Nanobody mutations at a nucleotide pyrophosphohydrolase interface

The target was a nucleotide pyrophosphohydrolase from Desulfovibrionaceae.

Target sequence: MGKVLQVRVWASTYSEDEVRQEWPRLYELAFPKEQQLYVAKTGVIEMIETLVDACRFADWSDELKDYAKKPLDVLFVLCKELEAALSEWNPQKANQLTDKIEDALSDLEKDLPNE

Starting nanobody, numbered sequentially along the chain: QVQLVETGGGLVQPGGSLRLSCTASGFTFSISTARWVRQAPGKGLEWLSGISSERYRPTYADSVKGRFTISRDNAKNTLYLQMNSLQPDDTAVYFCAADVEETDSDTGTPYPTFYWGQGTQVTVSS

Structure prediction before any mutation:
């Protein structure tokens, strides 16, 4: 007899305030107060996806775009790899990928040019 | 061969509505991150709305929030934009765009690839 229950695994942010505290400059770039988009959840994945689009479409300086483009490509790939690891039921790899994502965000934040 | 094809544009009077469609082929649309962008005559690109494979909640630019609704039907490989209360300054070419992860065939290294459609013209005039 087939099972009716479905198990789903996904990554989520435990505390959205911690995203703002850990990466305040990236958070302000993703969710500026004067251009704030309404997002029901402002976790790490949402911030990365918003930054990828902002790098293309926002009025960032050329210096900021040139600095951020490659790190954001890396972050996008890491997020997709995390999705794949979760779908494969590989929590050890998923945990390693979350560490890589947070390290990459901290590296991007550290030397972020002014707008 | 990757394609994004927009349809549903046209001429509409102020206050009218249009529904745009964007049909994707040649990549796995269901895992893509997709969005709508427009370009008004003589202006740059304006991001309007996005929808992620990990979230069902869309995001909107302030200029269209409450009037436009993005949605996706992954079974049909289609992205939609419902546009209500259209005004003359909504006149533009509307593009859909999507990101997917691809793999370098030589190195096996994953990288993001960004695809555009050709656009569909929306004209709002009395």
């Amino acid at each position: 007899m087939g099972k009716v229950l479905q198990v789903r695994v996904w990554a989520s942010t435990y505390s959205e305030d911690e995203v703002r505290q850990e990466w305040p400059r990236l958070y302000e770039l993703a969710f500026p107060k004067e251009q704030q988009l309404y997002v029901a959840k402002t976790g790490v994945i949402e911030m990365i996806e918003t930054l990828v689009d902002a790098c293309r479409f926002a009025d960032w300086s050329d210096e900021l775009k040139d600095y951020a483009k490659k790190p954001l490509d890396v972050l996008f790939v890491l997020c997709k790899e995390l999705e794949a690891a979760l779908s494969e039921w590989n929590p050890q790899k998923a945990n390693q990928l979350t560490d890589k994502i947070e390290d990459a965000l901290s590296d991007l934040e550290k030397d972020l040019p002014n707008e | 061969q990757v394609q994004l094809v927009e349809t549903g544009g046209g001429l509409v009077q102020p206050g009218g509505s249009l529904r745009l469609s964007c049909t994707a082929s040649g990549f796995t649309f269901s895992i893509s991150t997709a969005r709508w962008v427009r370009q008004a005559p003589g202006k740059g690109l304006e991001w309007l709305s996005g929808i992620s494979s990990e979230r069902y909640r869309p995001t909107y630019a302030d200029s269209v929030k409450g009037r436009f609704t993005i949605s996706r039907d992954n079974a049909k490989n289609t992205l939609y934009l419902q546009m209500n209360s259209l005004q003359p300054d909504d006149t533009a070419v509307y593009f859909c765009a999507a990101d997917v992860e691809e793999t370098d065939s030589d190195t096996g290294t994953p990288y993001p690839t960004f695809y555009w459609g050709q656009g569909t013209q929306v004209t709002v005039s009395s």

All structures and binding outcomes described here were computed predictions, not measurements.

1. The T33→N variant was built from the starting nanobody and was predicted to be a far weaker binder. T33, in CDR1, had only grazed target E49, F76 and K80, and the variant could not be placed reliably on the target. Such light contacts did not explain so large a loss. The starting design remained the running best.

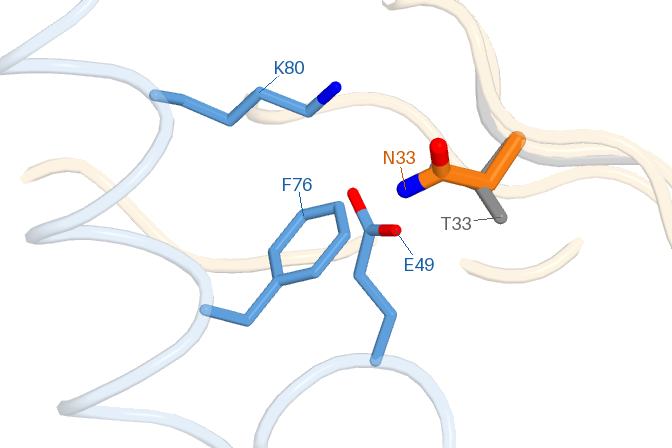
T33→N laid onto the earlier pose near target E49, F76 and K80, with the old side chain gray, the new one orange and target residues blue. Dashes in these pictures mark polar contacts in a single prediction; a bond that most other predictions lack is treated as absent in the text.

2. The predicted affinity conferred by F114→Y fell far below that of the running best. F114, in CDR3, had rested against target R56, whereas the tyrosine variant had no dependable binding position. The added hydroxyl may have been hard to accommodate there, and phenylalanine was retained.

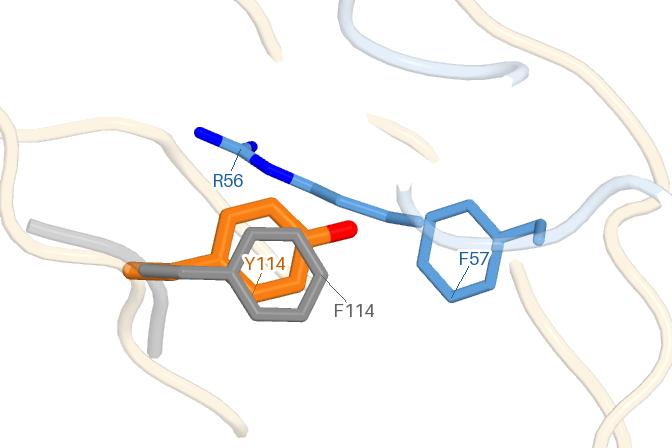
F114→Y beside target R56 and F57.

3. Modelled binding after R55→G + P112→V was worse than that of the running best. R55, in CDR2, had brushed target E46 and E49, while P112, in CDR3, had lain against target D73 and F76. The pair gave no convincing complex and was dropped. Either adding glycine or removing proline could have loosened a loop, but their effects were not separated.

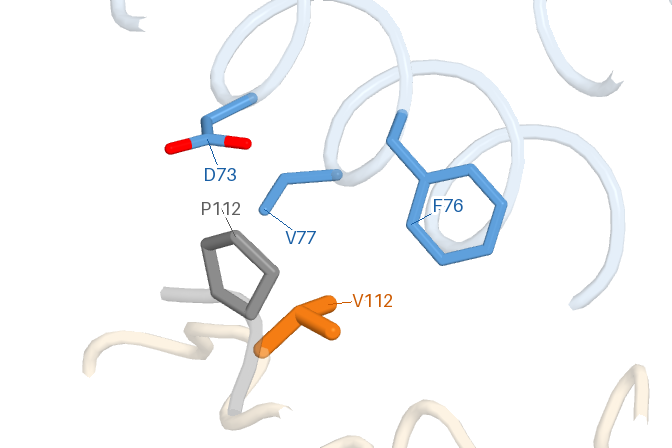
P112→V beside target D73, F76 and V77.

4. When E101→L was introduced, predicted binding improved. The CDR3 glutamate had touched target K80 but also sat near the like charge of target E81. Leucine kept the K80 contact and reached target F76, so the gain plausibly came from exchanging repulsion for nonpolar packing. Elsewhere, binder F114 gained contact with target F57, and binder S52 lost its hydrogen bond to target E49. This variant became the running best.

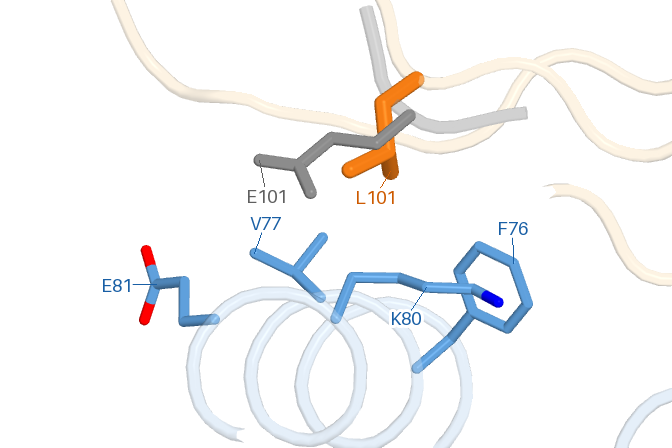
E101→L among target F76, V77, K80 and E81.

5. The R57→H variant was predicted to be neither stronger nor weaker than the running best. R57, in CDR2, had contacted target A40, formed a salt bridge with target E46 and hydrogen-bonded to the backbone of target K41. Histidine merely leaned on K41, suggesting that arginine's polar bonds brought little net benefit. The mutation was not kept.

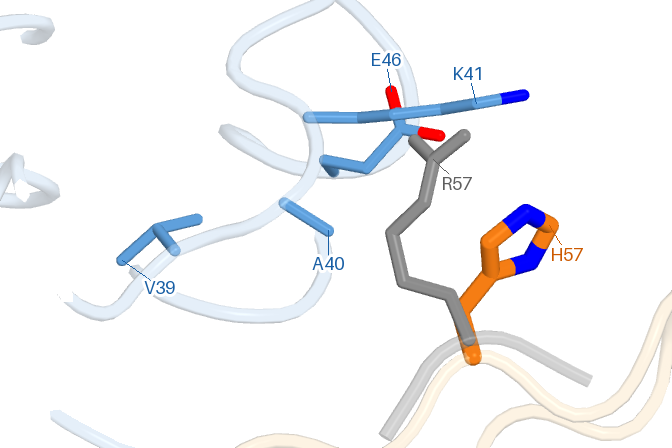
R57→H near target V39, A40, K41 and E46.

6. The computed affinity conferred by R57→Y + D99→E trailed that of the running best by a wide margin. Binder R57 had paired with target E46. D99, in CDR3, had formed a salt bridge with target R56 and touched target F76, despite lying near the negative target D53. No reliable complex emerged, and both mutations were discarded. The tolerance seen in round 5 cast suspicion on the longer acid at 99, although neither change was tested alone.

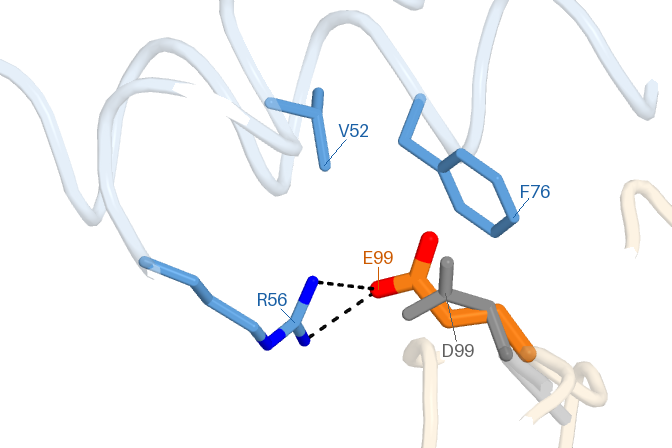
D99→E beside target V52, R56 and F76.

7. Predicted binding after L101→F was on par with that of the running best. The ring preserved leucine's contacts with target F76 and K80 and added target V77, while binder D99 no longer lay close to target D53. The extra surface apparently offered no net advantage, and leucine stayed.

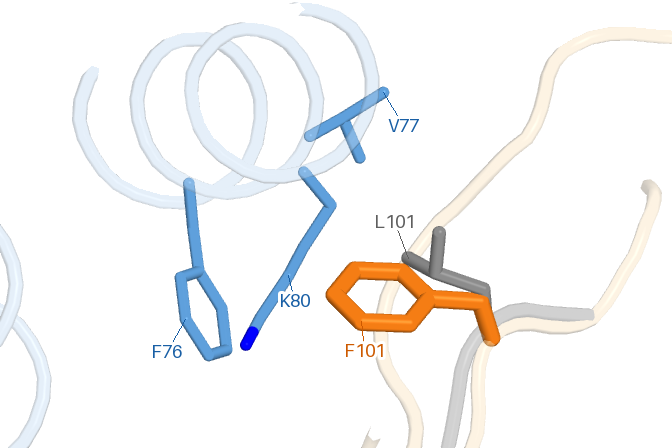
L101→F beside target F76, V77 and K80.

8. When R57→T was introduced, modelled binding was left essentially unchanged. Threonine gave up arginine's contacts with target A40, K41 and E46 and made no persistent ones of its own. A salt bridge can cost about as much in lost hydration as it returns, which may have been the case here. The running best kept R57.

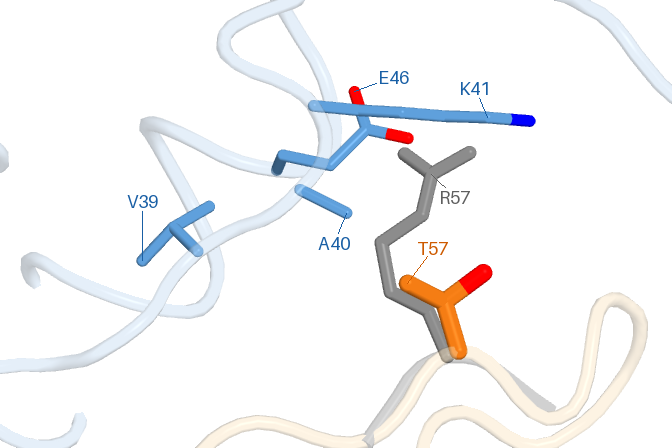
R57→T near target V39, A40, K41 and E46.

9. The F114→E variant was built from the running best and was the weaker binder in the prediction. Phenylalanine had lain against target R56 and F57. Glutamate formed a salt bridge with R56 but lost F57. Elsewhere, binder T33 gained a hydrogen bond to target K80, binder D62 met target Q35, and binder E54 escaped the like charge of target E83. These changes apparently did not make up for the phenyl ring, so F114 remained.

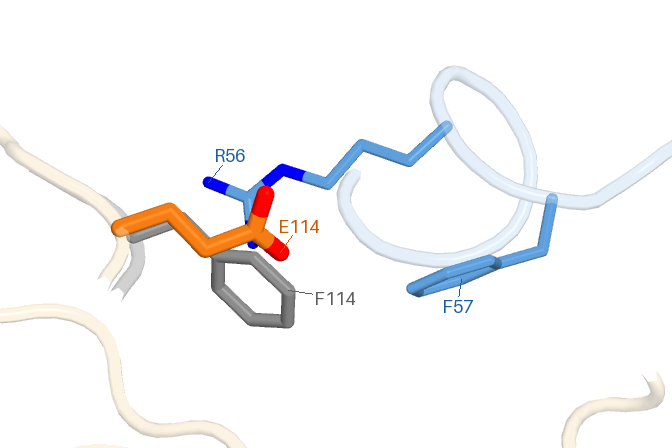
F114→E beside target R56 and F57.

10. The affinity expected with R35→Y was far below that of the running best. R35, in CDR1, had formed a salt bridge with target D53, although it also lay near the positive target R56. The variant could not be positioned with confidence and was set aside. Loss of the charge pair was a likely cause, perhaps compounded by the ring's bulk.

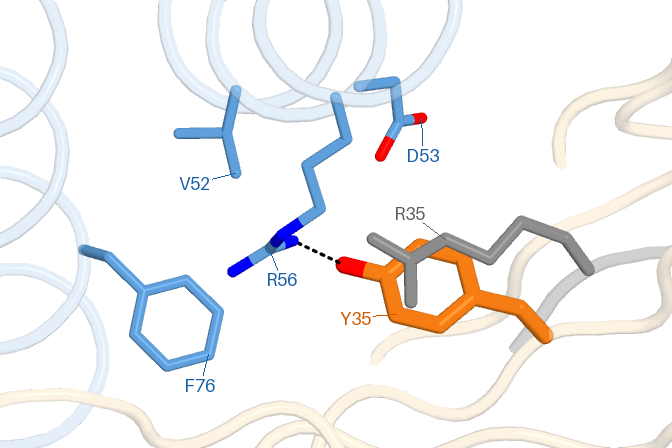
R35→Y among target V52, D53, R56 and F76.

11. Computed binding after T33→W was level with that of the running best. Where threonine had skimmed target E49 and K80, tryptophan pressed against both and against target V52, F76 and C79. Binder S53, however, lost its hydrogen bond to target K80, which may have offset the added packing. The mutation was not carried forward.

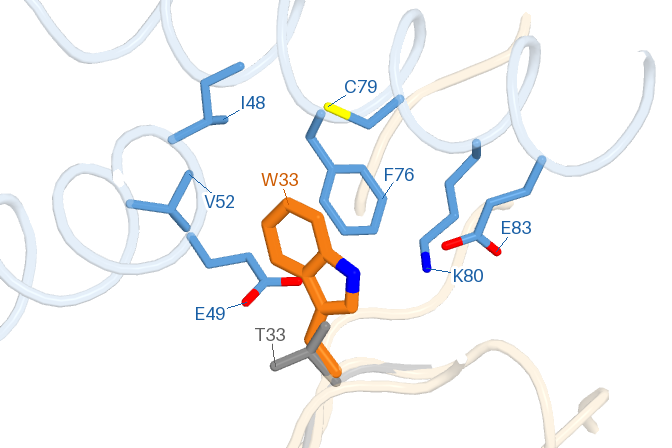
T33→W among target I48, E49, V52, F76, C79, K80 and E83.

12. When R35→K was introduced, predicted binding stayed about the same. Lysine preserved the salt bridge to target D53 and, like arginine, lay near target R56. Binder D62 gained contact with target Q35, while binder L101 lost target F76. Either positive side chain seemed able to serve, and arginine was retained.

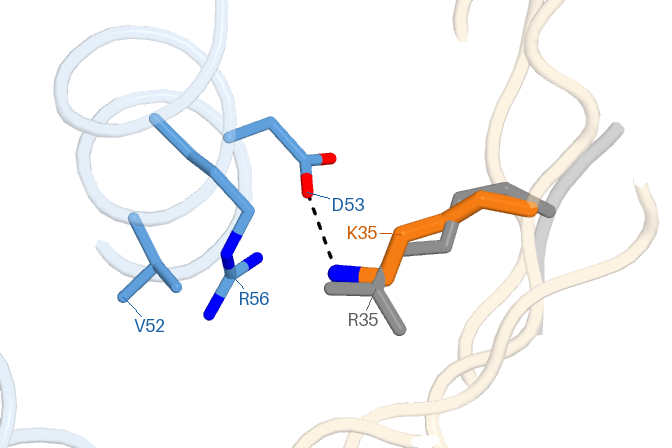
R35→K beside target V52, D53 and R56.

13. The D99→F variant was predicted to bind far more weakly than the running best. It removed the acid that had paired with target R56, put a large ring in its place near target F76, and yielded no trustworthy complex. Together with round 6, this suggested a site suited to a short, negative side chain. D99 stayed.

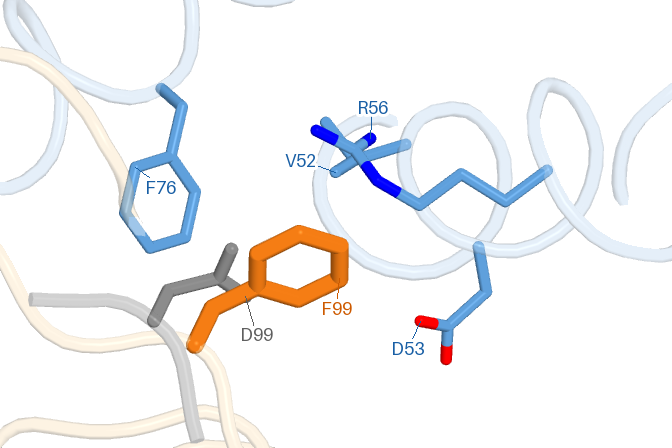
D99→F among target V52, D53, R56 and F76.

14. The modelled affinity conferred by R35→N lagged far behind that of the running best. Short, neutral asparagine could not reproduce the salt bridge to target D53, and the variant found no settled position. With lysine tolerated and tyrosine not, the site appeared to need a positive charge on a long side chain. R35 was kept.

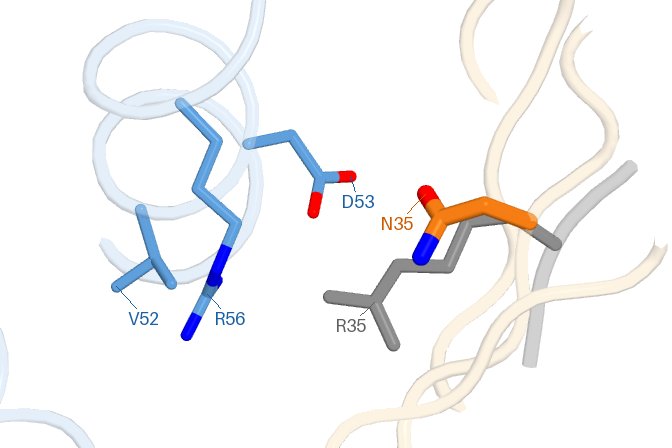
R35→N beside target V52, D53 and R56.

15. Predicted binding after T33→N + E54→Y was better than that of the running best. N33 turned threonine's glancing contacts with target E49 and K80 into hydrogen bonds. In CDR2, Y54 kept glutamate's contact with target W10 and its hydrogen bond to the backbone of target A11. It also reached target I45 and replaced repulsion from target E83 with packing and a hydrogen bond from its own backbone. Binder S52 regained its bond to target E49. Both mutations were carried forward, though neither could be credited alone. The contrast with round 1 suggested that asparagine's effect depended on its context, which now included Y54 and L101.

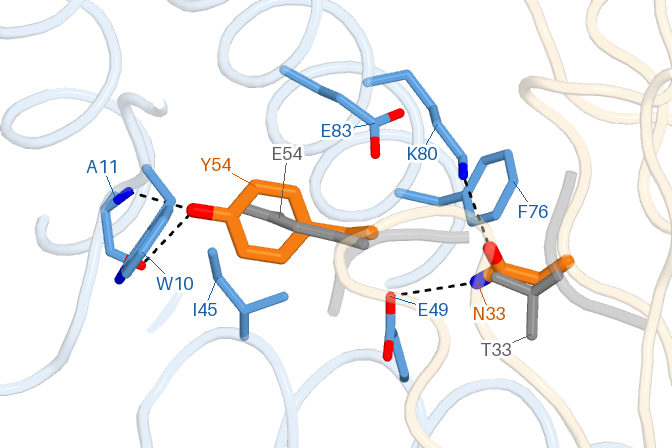
T33→N + E54→Y among target W10, A11, I45, E49, F76, K80 and E83.

16. When L101→P was introduced, modelled binding improved. Proline lay against target F76 and K80, as leucine had, and binder N33 lost its hydrogen bond to target E49, so the contacts did not explain the gain. Proline may have stiffened CDR3 in a suitable shape. The mutation was kept.

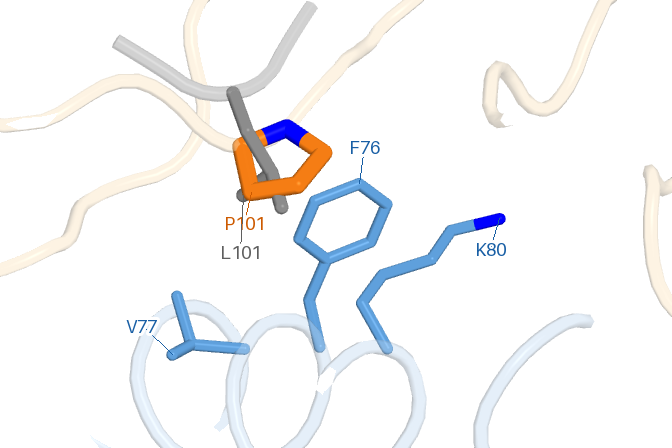
L101→P beside target F76, V77 and K80.

The best design overall differed from the start by T33→N + E54→Y + E101→P. It was predicted to bind far better than the starting nanobody, with moderate confidence in the modelled interface.

Final sequence: QVQLVETGGGLVQPGGSLRLSCTASGFTFSISNARWVRQAPGKGLEWLSGISSYRYRPTYADSVKGRFTISRDNAKNTLYLQMNSLQPDDTAVYFCAADVPETDSDTGTPYPTFYWGQGTQVTVSS

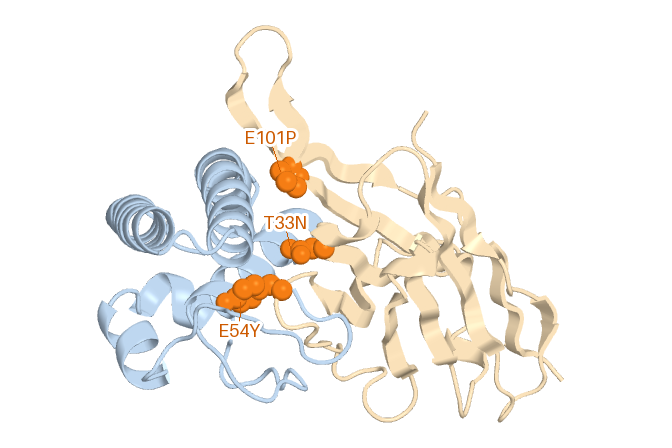
The final complex, with the target pale blue, the binder pale orange and the side chains that differ from the start as orange spheres.

On this target, the predictions favored a long, positive side chain at binder position 35, arginine or lysine, facing target D53. They also favored aspartate at 99, although its salt bridge to target R56 was absent from the final model. Phenylalanine was preferred at 114, where it joined binder V37, W47 and W116 around target F57.

Along the target helix bearing F76 and K80, the predictions favored a nonpolar residue at binder position 101, with proline the best tried, alongside binder P110 and P112. Tyrosine at 54, against target W10, I45 and E83, was favored together with asparagine at 33, which hydrogen-bonded to target K80. Binder position 57 tolerated histidine and threonine, and larger rings at 33 or 101 brought no predicted gain. The changes to avoid, by these predictions, were neutral residues at 35, bulk at 99, tyrosine or glutamate at 114, an acid at 101 beside target E81, and asparagine at 33 as a lone mutation.